Q: Which surface does this nanobody cover on its target, a DUF309 domain-containing protein from Bacillales?

Target: MYPDAYIQFLVHFHGDRDYFECHEILEEYWKETIKGDKQSIWVGLIMLAVSNYHFRRNNNSGAQRTLQKAISIFENKKKEGCTLGIDMDELLIFLPNRVIHIHSGLPYTSFNIPLIDQNLLAKCKTICKEKGHAWGMESNLEEDNLIHRHLLRDRSEVIQEREIAKKEKAHKKGEE

Starting nanobody: EVQLVESGGGLVQAGGSLRLSCVASGIISRFFFMAWYRQPPGNERDWVATIVGRATGYADSVKGRFTVSRDNAKNTLYLQMNSLEPEDTATYYCWDYNGDIWGQGTLVTVSS

This is the structural model for those sequences.
């Protein structure tokens, strides 16, 4: 069966679009189970959420960088992704097109991870409904608390945003 | 270090075709995300086309006329330009995202 952390990640990723919570939930699980393996499928999923977080905040450089990292992981972890009920073939067709979407300057849009396991999908949709959200709805770009969570609840987002902005304005973007 | 060298530019009449090549040197695995840009005389550099893996995207001004493709075995990015118009006159550059590296450019002149 699927880990509860993965189910809650999917619920937040597709329901309320709370990408910060997606990151927190799955990062804690990843550290507890894989001991920081940076090539883990969990890191790939985390990077999807981080990419959408950046994109929704108009940080296209951060969105592109994290999405490309996710693609690289998924290309090497297709079997693991399939065991998580994900249509990895469809995902790996979609994600490069999303990189182009970001690069071409088009505005943020939400996307859904293509789930092939219908029992998993049904479970996640039920949990979304119980939490008051519809699966697959677009982000509410006017919801300050969701988009700017660091100002209300978690200073780690402020630190991350400052580091990203610093790197984007630095003379050489490839350095950290 | 990756270096990019464009070729295939030249003088062509309106309605004609050209194929630009961008040969990349260095480590092959770095050519996943590449793009073509162009700079018309006296103007800013404009995006033309992007390739990421097998996915491609185009600026509206070139859709249906230009095709970006890649031959990984030859480390070469291509831009096939058909139905050329005088407004396509520009220096064309290839760009590699991962290295943030630009080629030197190749001049395309489209005469009426």

A: A helical surface, including target Q68, I71, P96, V99, I100 and H103. All structures and binding changes here are computed, and none is confirmed by measurement. Numbering runs sequentially along each chain, without an antibody scheme.

Q: If the nanobody's F to Y at position 32, F to W at 33 and V to I at 52 were the only differences, would predicted binding stay the same?

A: No, it would fall sharply. F32 originally rests on target I71, F33 on V99 and H103, and V52 on P96, V99 and I100. The variant has no reliable pose; three larger side chains may crowd the interface.

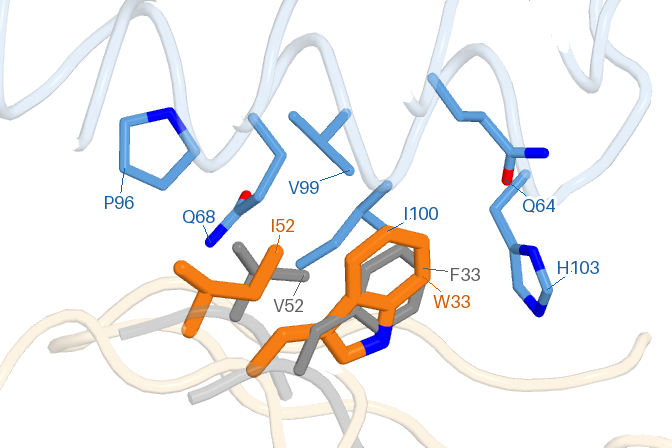
F to W at 33 and V to I at 52 near target P96, V99 and H103, with old side chains gray, new ones orange and target residues blue. Throughout, dashed lines are the polar contacts of just the one model drawn; the text goes by what most predictions agree on, which may be fewer bonds.

Q: Would F to Y at position 31, in CDR1, make predicted binding worse or better?

A: Worse. F31 has no stable contact, while Y31 lies against target E75 and hydrogen bonds to it. That gain leaves the decline unexplained.

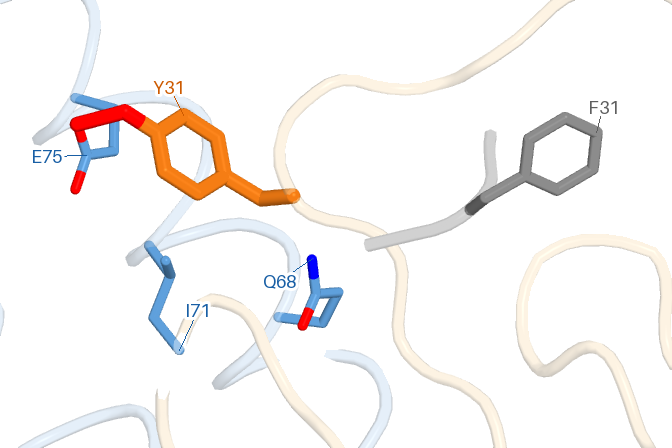
F to Y at 31 near target I71 and E75, with the old binder overlaid on the new pose.

Q: Does combining F to N at position 33, V to Y at 52 and Y to H at 97 gain or lose predicted affinity?

A: It loses a great deal, and no pose is dependable. The mutations alter the hydrophobic contacts around target V99 and Y97's contact with target Q68, so blame cannot be assigned.

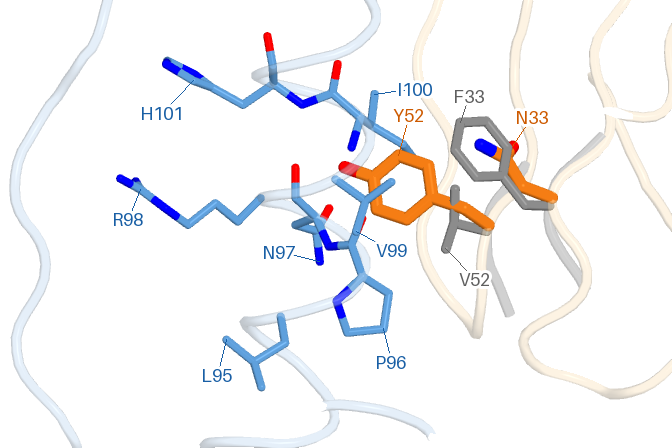
V to Y at 52 and F to N at 33 near target P96, V99 and I100, overlaid on the earlier pose.

Q: Is modelled complex formation favoured or disfavoured by F to L at position 33 alone?

A: Strongly disfavoured, with no convincing pose. In this setting, leucine may be unable to replace the ring against target V99 and H103.

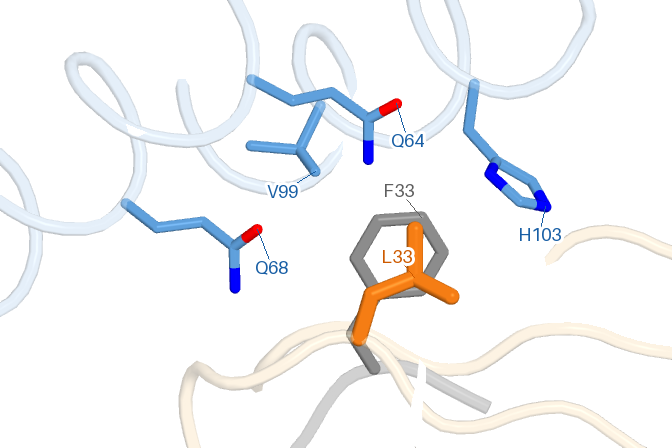
F to L at 33 near target V99 and H103.

Q: Do F to Y at position 31, F to L at 33 and Y to G at 97 give the target a stronger predicted partner?

A: Yes, and this becomes the running best. Y31 now lies against target I71, E75 and P96, and L33 against Q64, Q68 and V99. G97 only grazes Q64 and Q68, while binder S29 gains a hydrogen bond to E75. The first two mutations each hurt alone, so removing Y97's bulk may let them settle, though that mutation is never isolated.

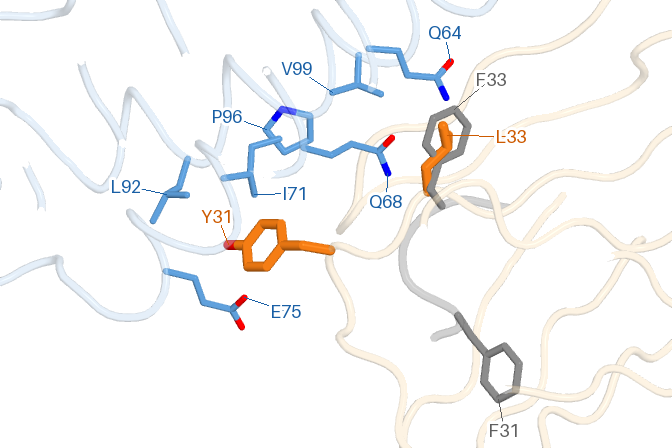
F to L at 33 and F to Y at 31 near target Q68, I71, E75 and V99.

Q: Up, down or flat: how do S to D at position 29, L to A at 33 and G to A at 57 affect predicted binding?

A: Far down. D29 hydrogen bonds to target S72 instead of E75, whose charge may repel it. A33 trades leucine's packing for a backbone hydrogen bond to Q68, and position 57 stays peripheral. The pose moves, and binder W47, A55 and N98 lose contacts.

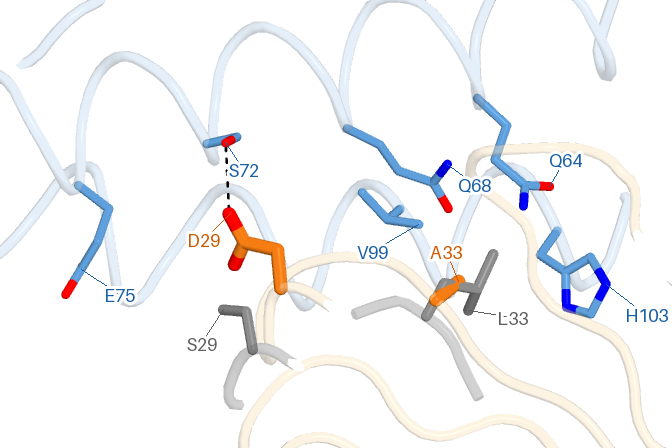
L to A at 33 and S to D at 29 near target Q68, S72 and E75.

Q: With L to F at position 33, V to A at 52 and G to Y at 97, would predicted binding stay the same?

A: No, it would drop steeply, leaving no reliable pose. Restoring both rings may crowd target Q68, while alanine offers less to P96, V99 and I100.

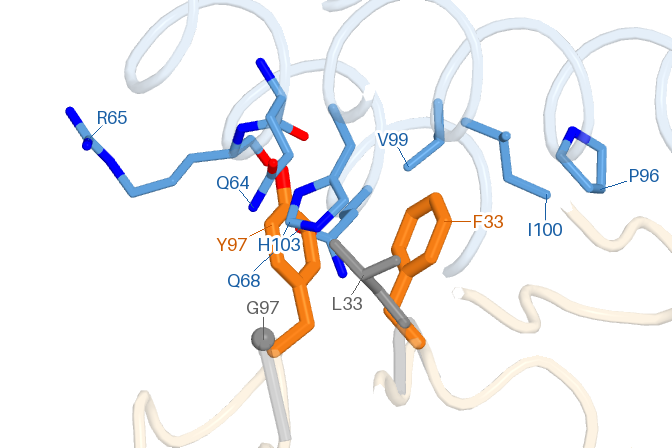
L to F at 33 and G to Y at 97 near target Q64, Q68 and V99, overlaid on the earlier pose.

Q: Would Y to F at position 31 make predicted binding worse or better?

A: Neither. Phenylalanine keeps the contacts with target I71, E75 and P96, so the hydroxyl seems dispensable. The running best retains tyrosine.

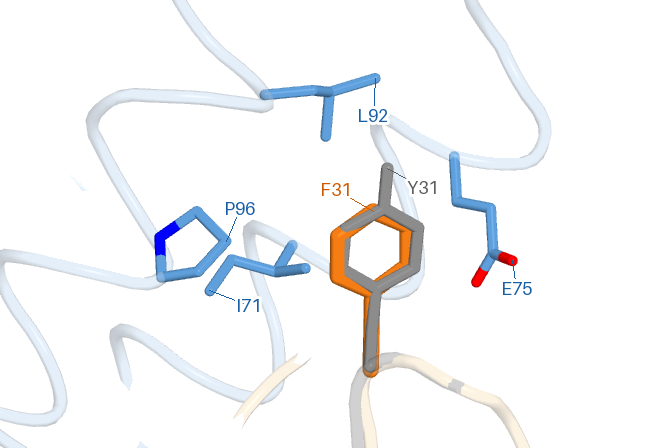
Y to F at 31 near target I71, E75 and P96.

Q: Does T to I at position 56 gain or lose predicted affinity?

A: Neither, and it is not kept. Both side chains only brush target I100. Binder S29 loses its hydrogen bond to E75, suggesting that bond matters little.

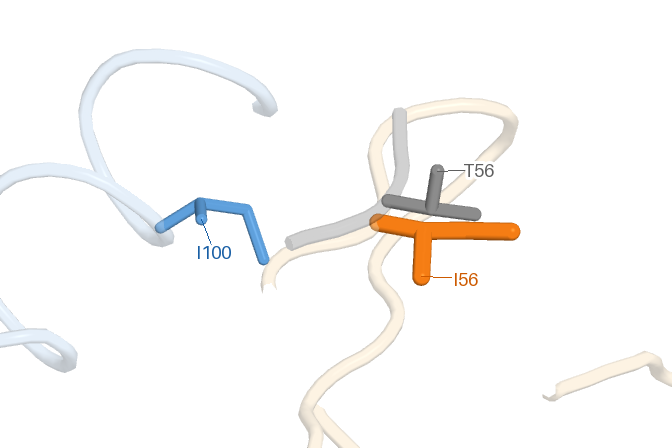
T to I at 56 near target I100.

Q: Is modelled complex formation favoured by L to G at position 33, R to G at 54 and T to I at 56?

A: It is heavily disfavoured, with no dependable pose. R54 has no stable contact and I56 is neutral alone, which casts suspicion on losing leucine's packing against target Q64, Q68 and V99. Two new glycines could also loosen the loops.

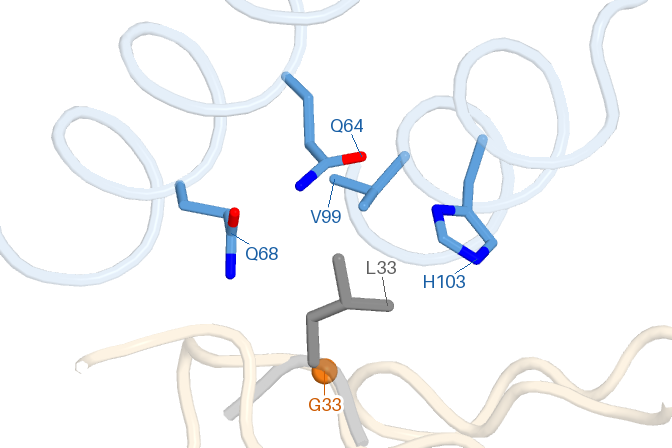
L to G at 33 near target Q64, Q68 and V99, overlaid on the earlier pose.

Q: Do T to L at position 50, W to H at 95 and G to L at 97 make a stronger predicted partner?

A: No, a weaker one. L50 still meets target I100 and H103 but lacks threonine's hydrogen bond to H103. H95 loses tryptophan's packing on H103, L97 adds only glancing contact, and binder V52 loses I100. A poorer grip around H103 is a plausible cause.

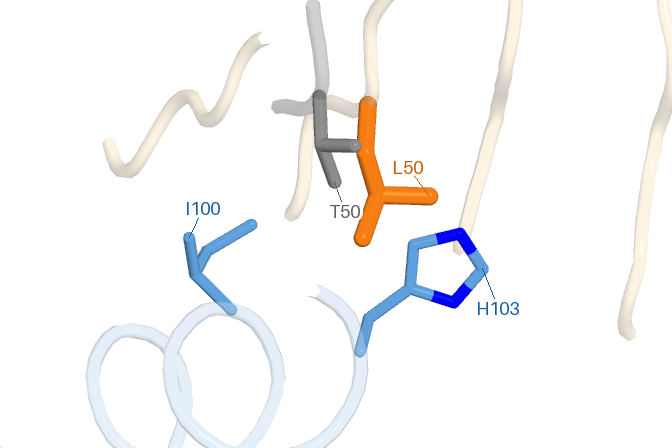
T to L at 50 near target I100 and H103.

Q: Up, down or flat: what does Y to R at position 31 do to predicted binding?

A: Down. Arginine could in principle pair with target E75, but it finds no lasting contact where the ring covered I71, E75 and P96. The pose shifts, and binder S29 and A55 lose their contacts with E75 and N97, respectively.

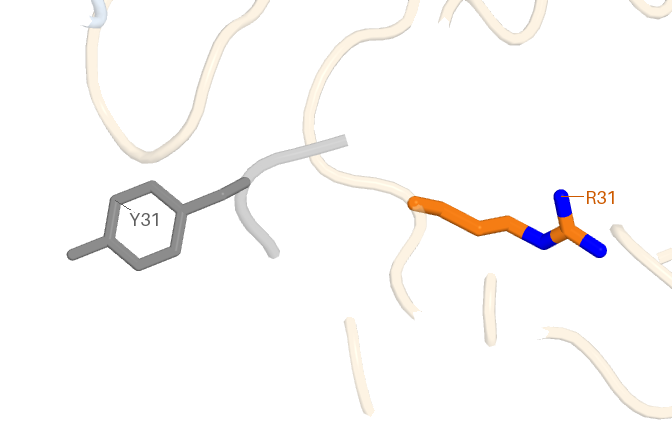
Y to R at 31, with the old binder overlaid on the new pose and no target residue close enough to draw.

Q: With F to D at position 32, L to G at 33 and G to A at 53, would predicted binding stay the same?

A: No, it would fall greatly, and the pose is uncertain. Of the replaced residues, only L33 steadily touches the target, so losing its packing may be responsible. D32 could also disturb CDR1.

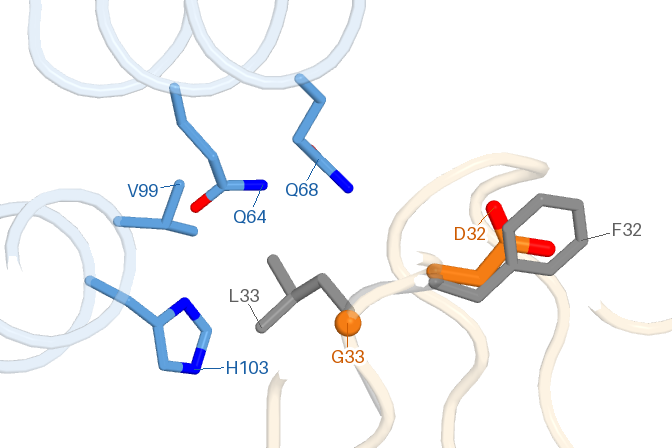
L to G at 33 and F to D at 32 near target Q64, Q68 and V99, overlaid on the earlier pose.

Q: Would G to A at position 53 alone make predicted binding worse or better?

A: Much better, and it joins the running best. Glycine makes no stable contact, whereas alanine's methyl rests on target P96, and binder Y31 now also reaches L92. The methyl probably fills a small hydrophobic gap and may steady CDR2.

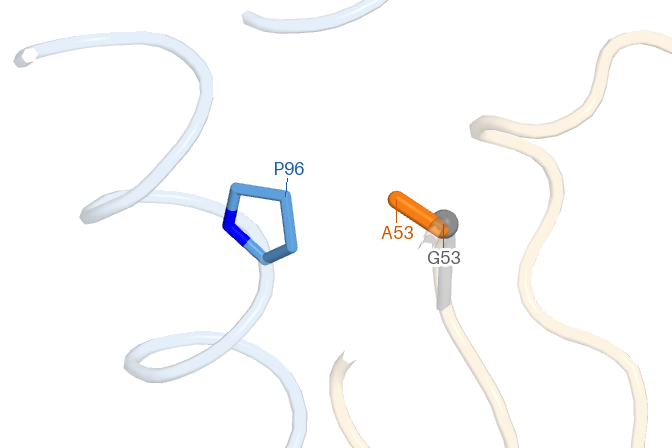
G to A at 53 near target P96.

Q: Does Y to L at position 31 gain or lose predicted affinity?

A: It loses substantially. Leucine touches target S72 and E75, abandoning I71, L92 and P96, so hydrophobicity alone seems insufficient. Binder R30 gains a salt bridge to E75, but S29 and G97 lose hydrogen bonds to E75 and Q68, respectively.

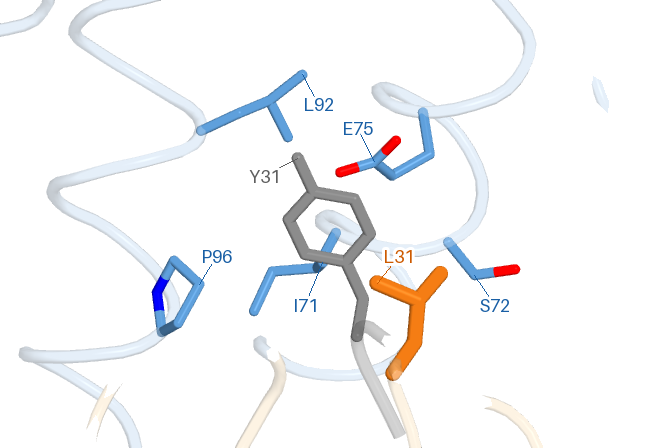
Y to L at 31 near target I71, S72, E75, L92 and P96.

Q: With A53 present, is modelled complex formation favoured or disfavoured by Y to F at position 31?

A: Neither, so tyrosine stays. Both rings span target I71, E75, L92 and P96, again pointing to the ring as what matters.

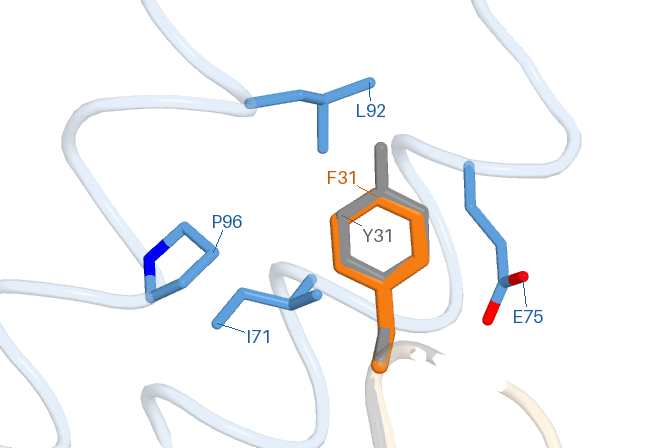
Y to F at 31 near target I71, E75, L92 and P96.

Q: Do S to K at position 29, Y to N at 31 and L to F at 33 make a stronger predicted partner?

A: No, a weaker one. K29 loses serine's bond to target E75, N31 merely skims the surface, and binder G97 loses its backbone bond to Q68. F33 preserves leucine's contacts, making the missing ring at 31 the likelier cause.

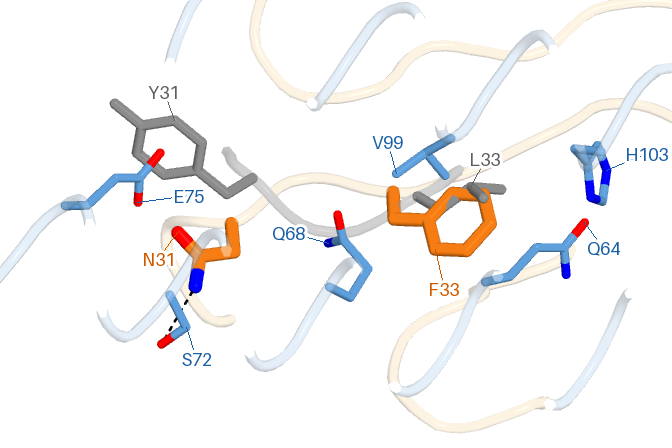
L to F at 33 and Y to N at 31 near target Q68, E75 and V99, with the old binder overlaid on the new pose.

Q: Up, down or flat: with A53 present, what does Y to R at position 31 do to predicted binding?

A: Far down. Arginine again holds no contact, giving up the ring's whole patch. Binder S29 also loses target E75, and T50 loses I100.

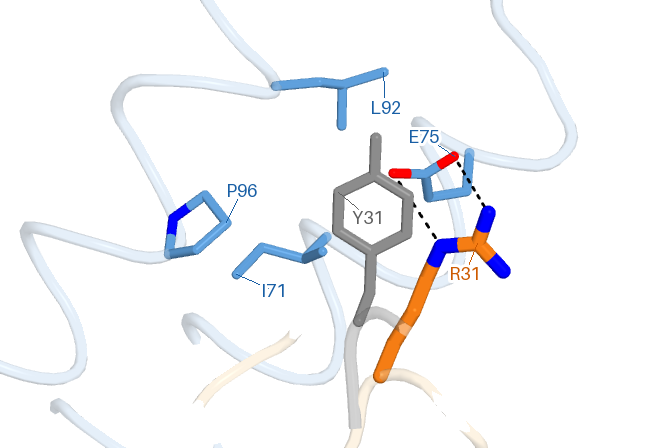
Y to R at 31 near target I71, E75, L92 and P96.

Q: Which design is best overall?

A: The one carrying F to Y at 31, F to L at 33, G to A at 53 and Y to G at 97. It is predicted to bind far better than the start, with a confidently modelled interface.

Final nanobody: EVQLVESGGGLVQAGGSLRLSCVASGIISRYFLMAWYRQPPGNERDWVATIVARATGYADSVKGRFTVSRDNAKNTLYLQMNSLEPEDTATYYCWDGNGDIWGQGTLVTVSS

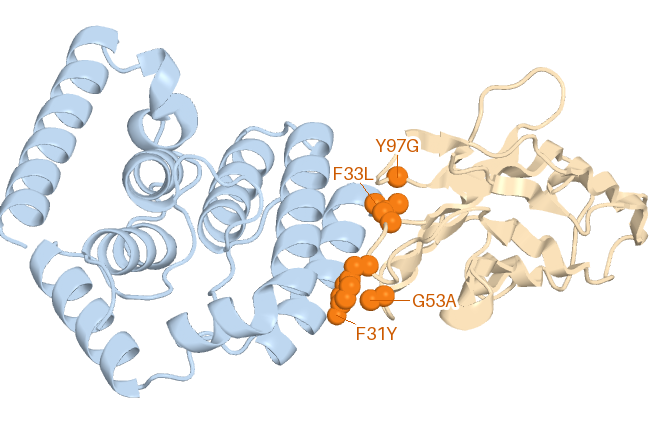
The final complex, with the target pale blue, the binder pale orange and side chains differing from the start as orange spheres.

Q: What does this target want from a binder?

A: The predictions favour an aromatic ring, Y or F, at binder position 31, across target I71, E75, L92 and P96. They favour alanine at 53 against P96, and leucine at 33 against Q64, Q68, V99 and H103, provided it comes with the ring at 31 and glycine at 97.

The best model also keeps binder V52 and A55 around target P96, and Y37, W47, T50 and W95 around H103, with Y37 and T50 supplying hydrogen bonds. Binder N98 and the G97 backbone hydrogen bond to Q68. These roles are not tested individually.

The predictions argue against arginine or leucine at 31. Less certainly, because other mutations accompany them, they disfavour asparagine at 31, tiny residues at 33 and bulk at 97. A new hydrogen bond or salt bridge to target E75 appears to be no substitute for close packing.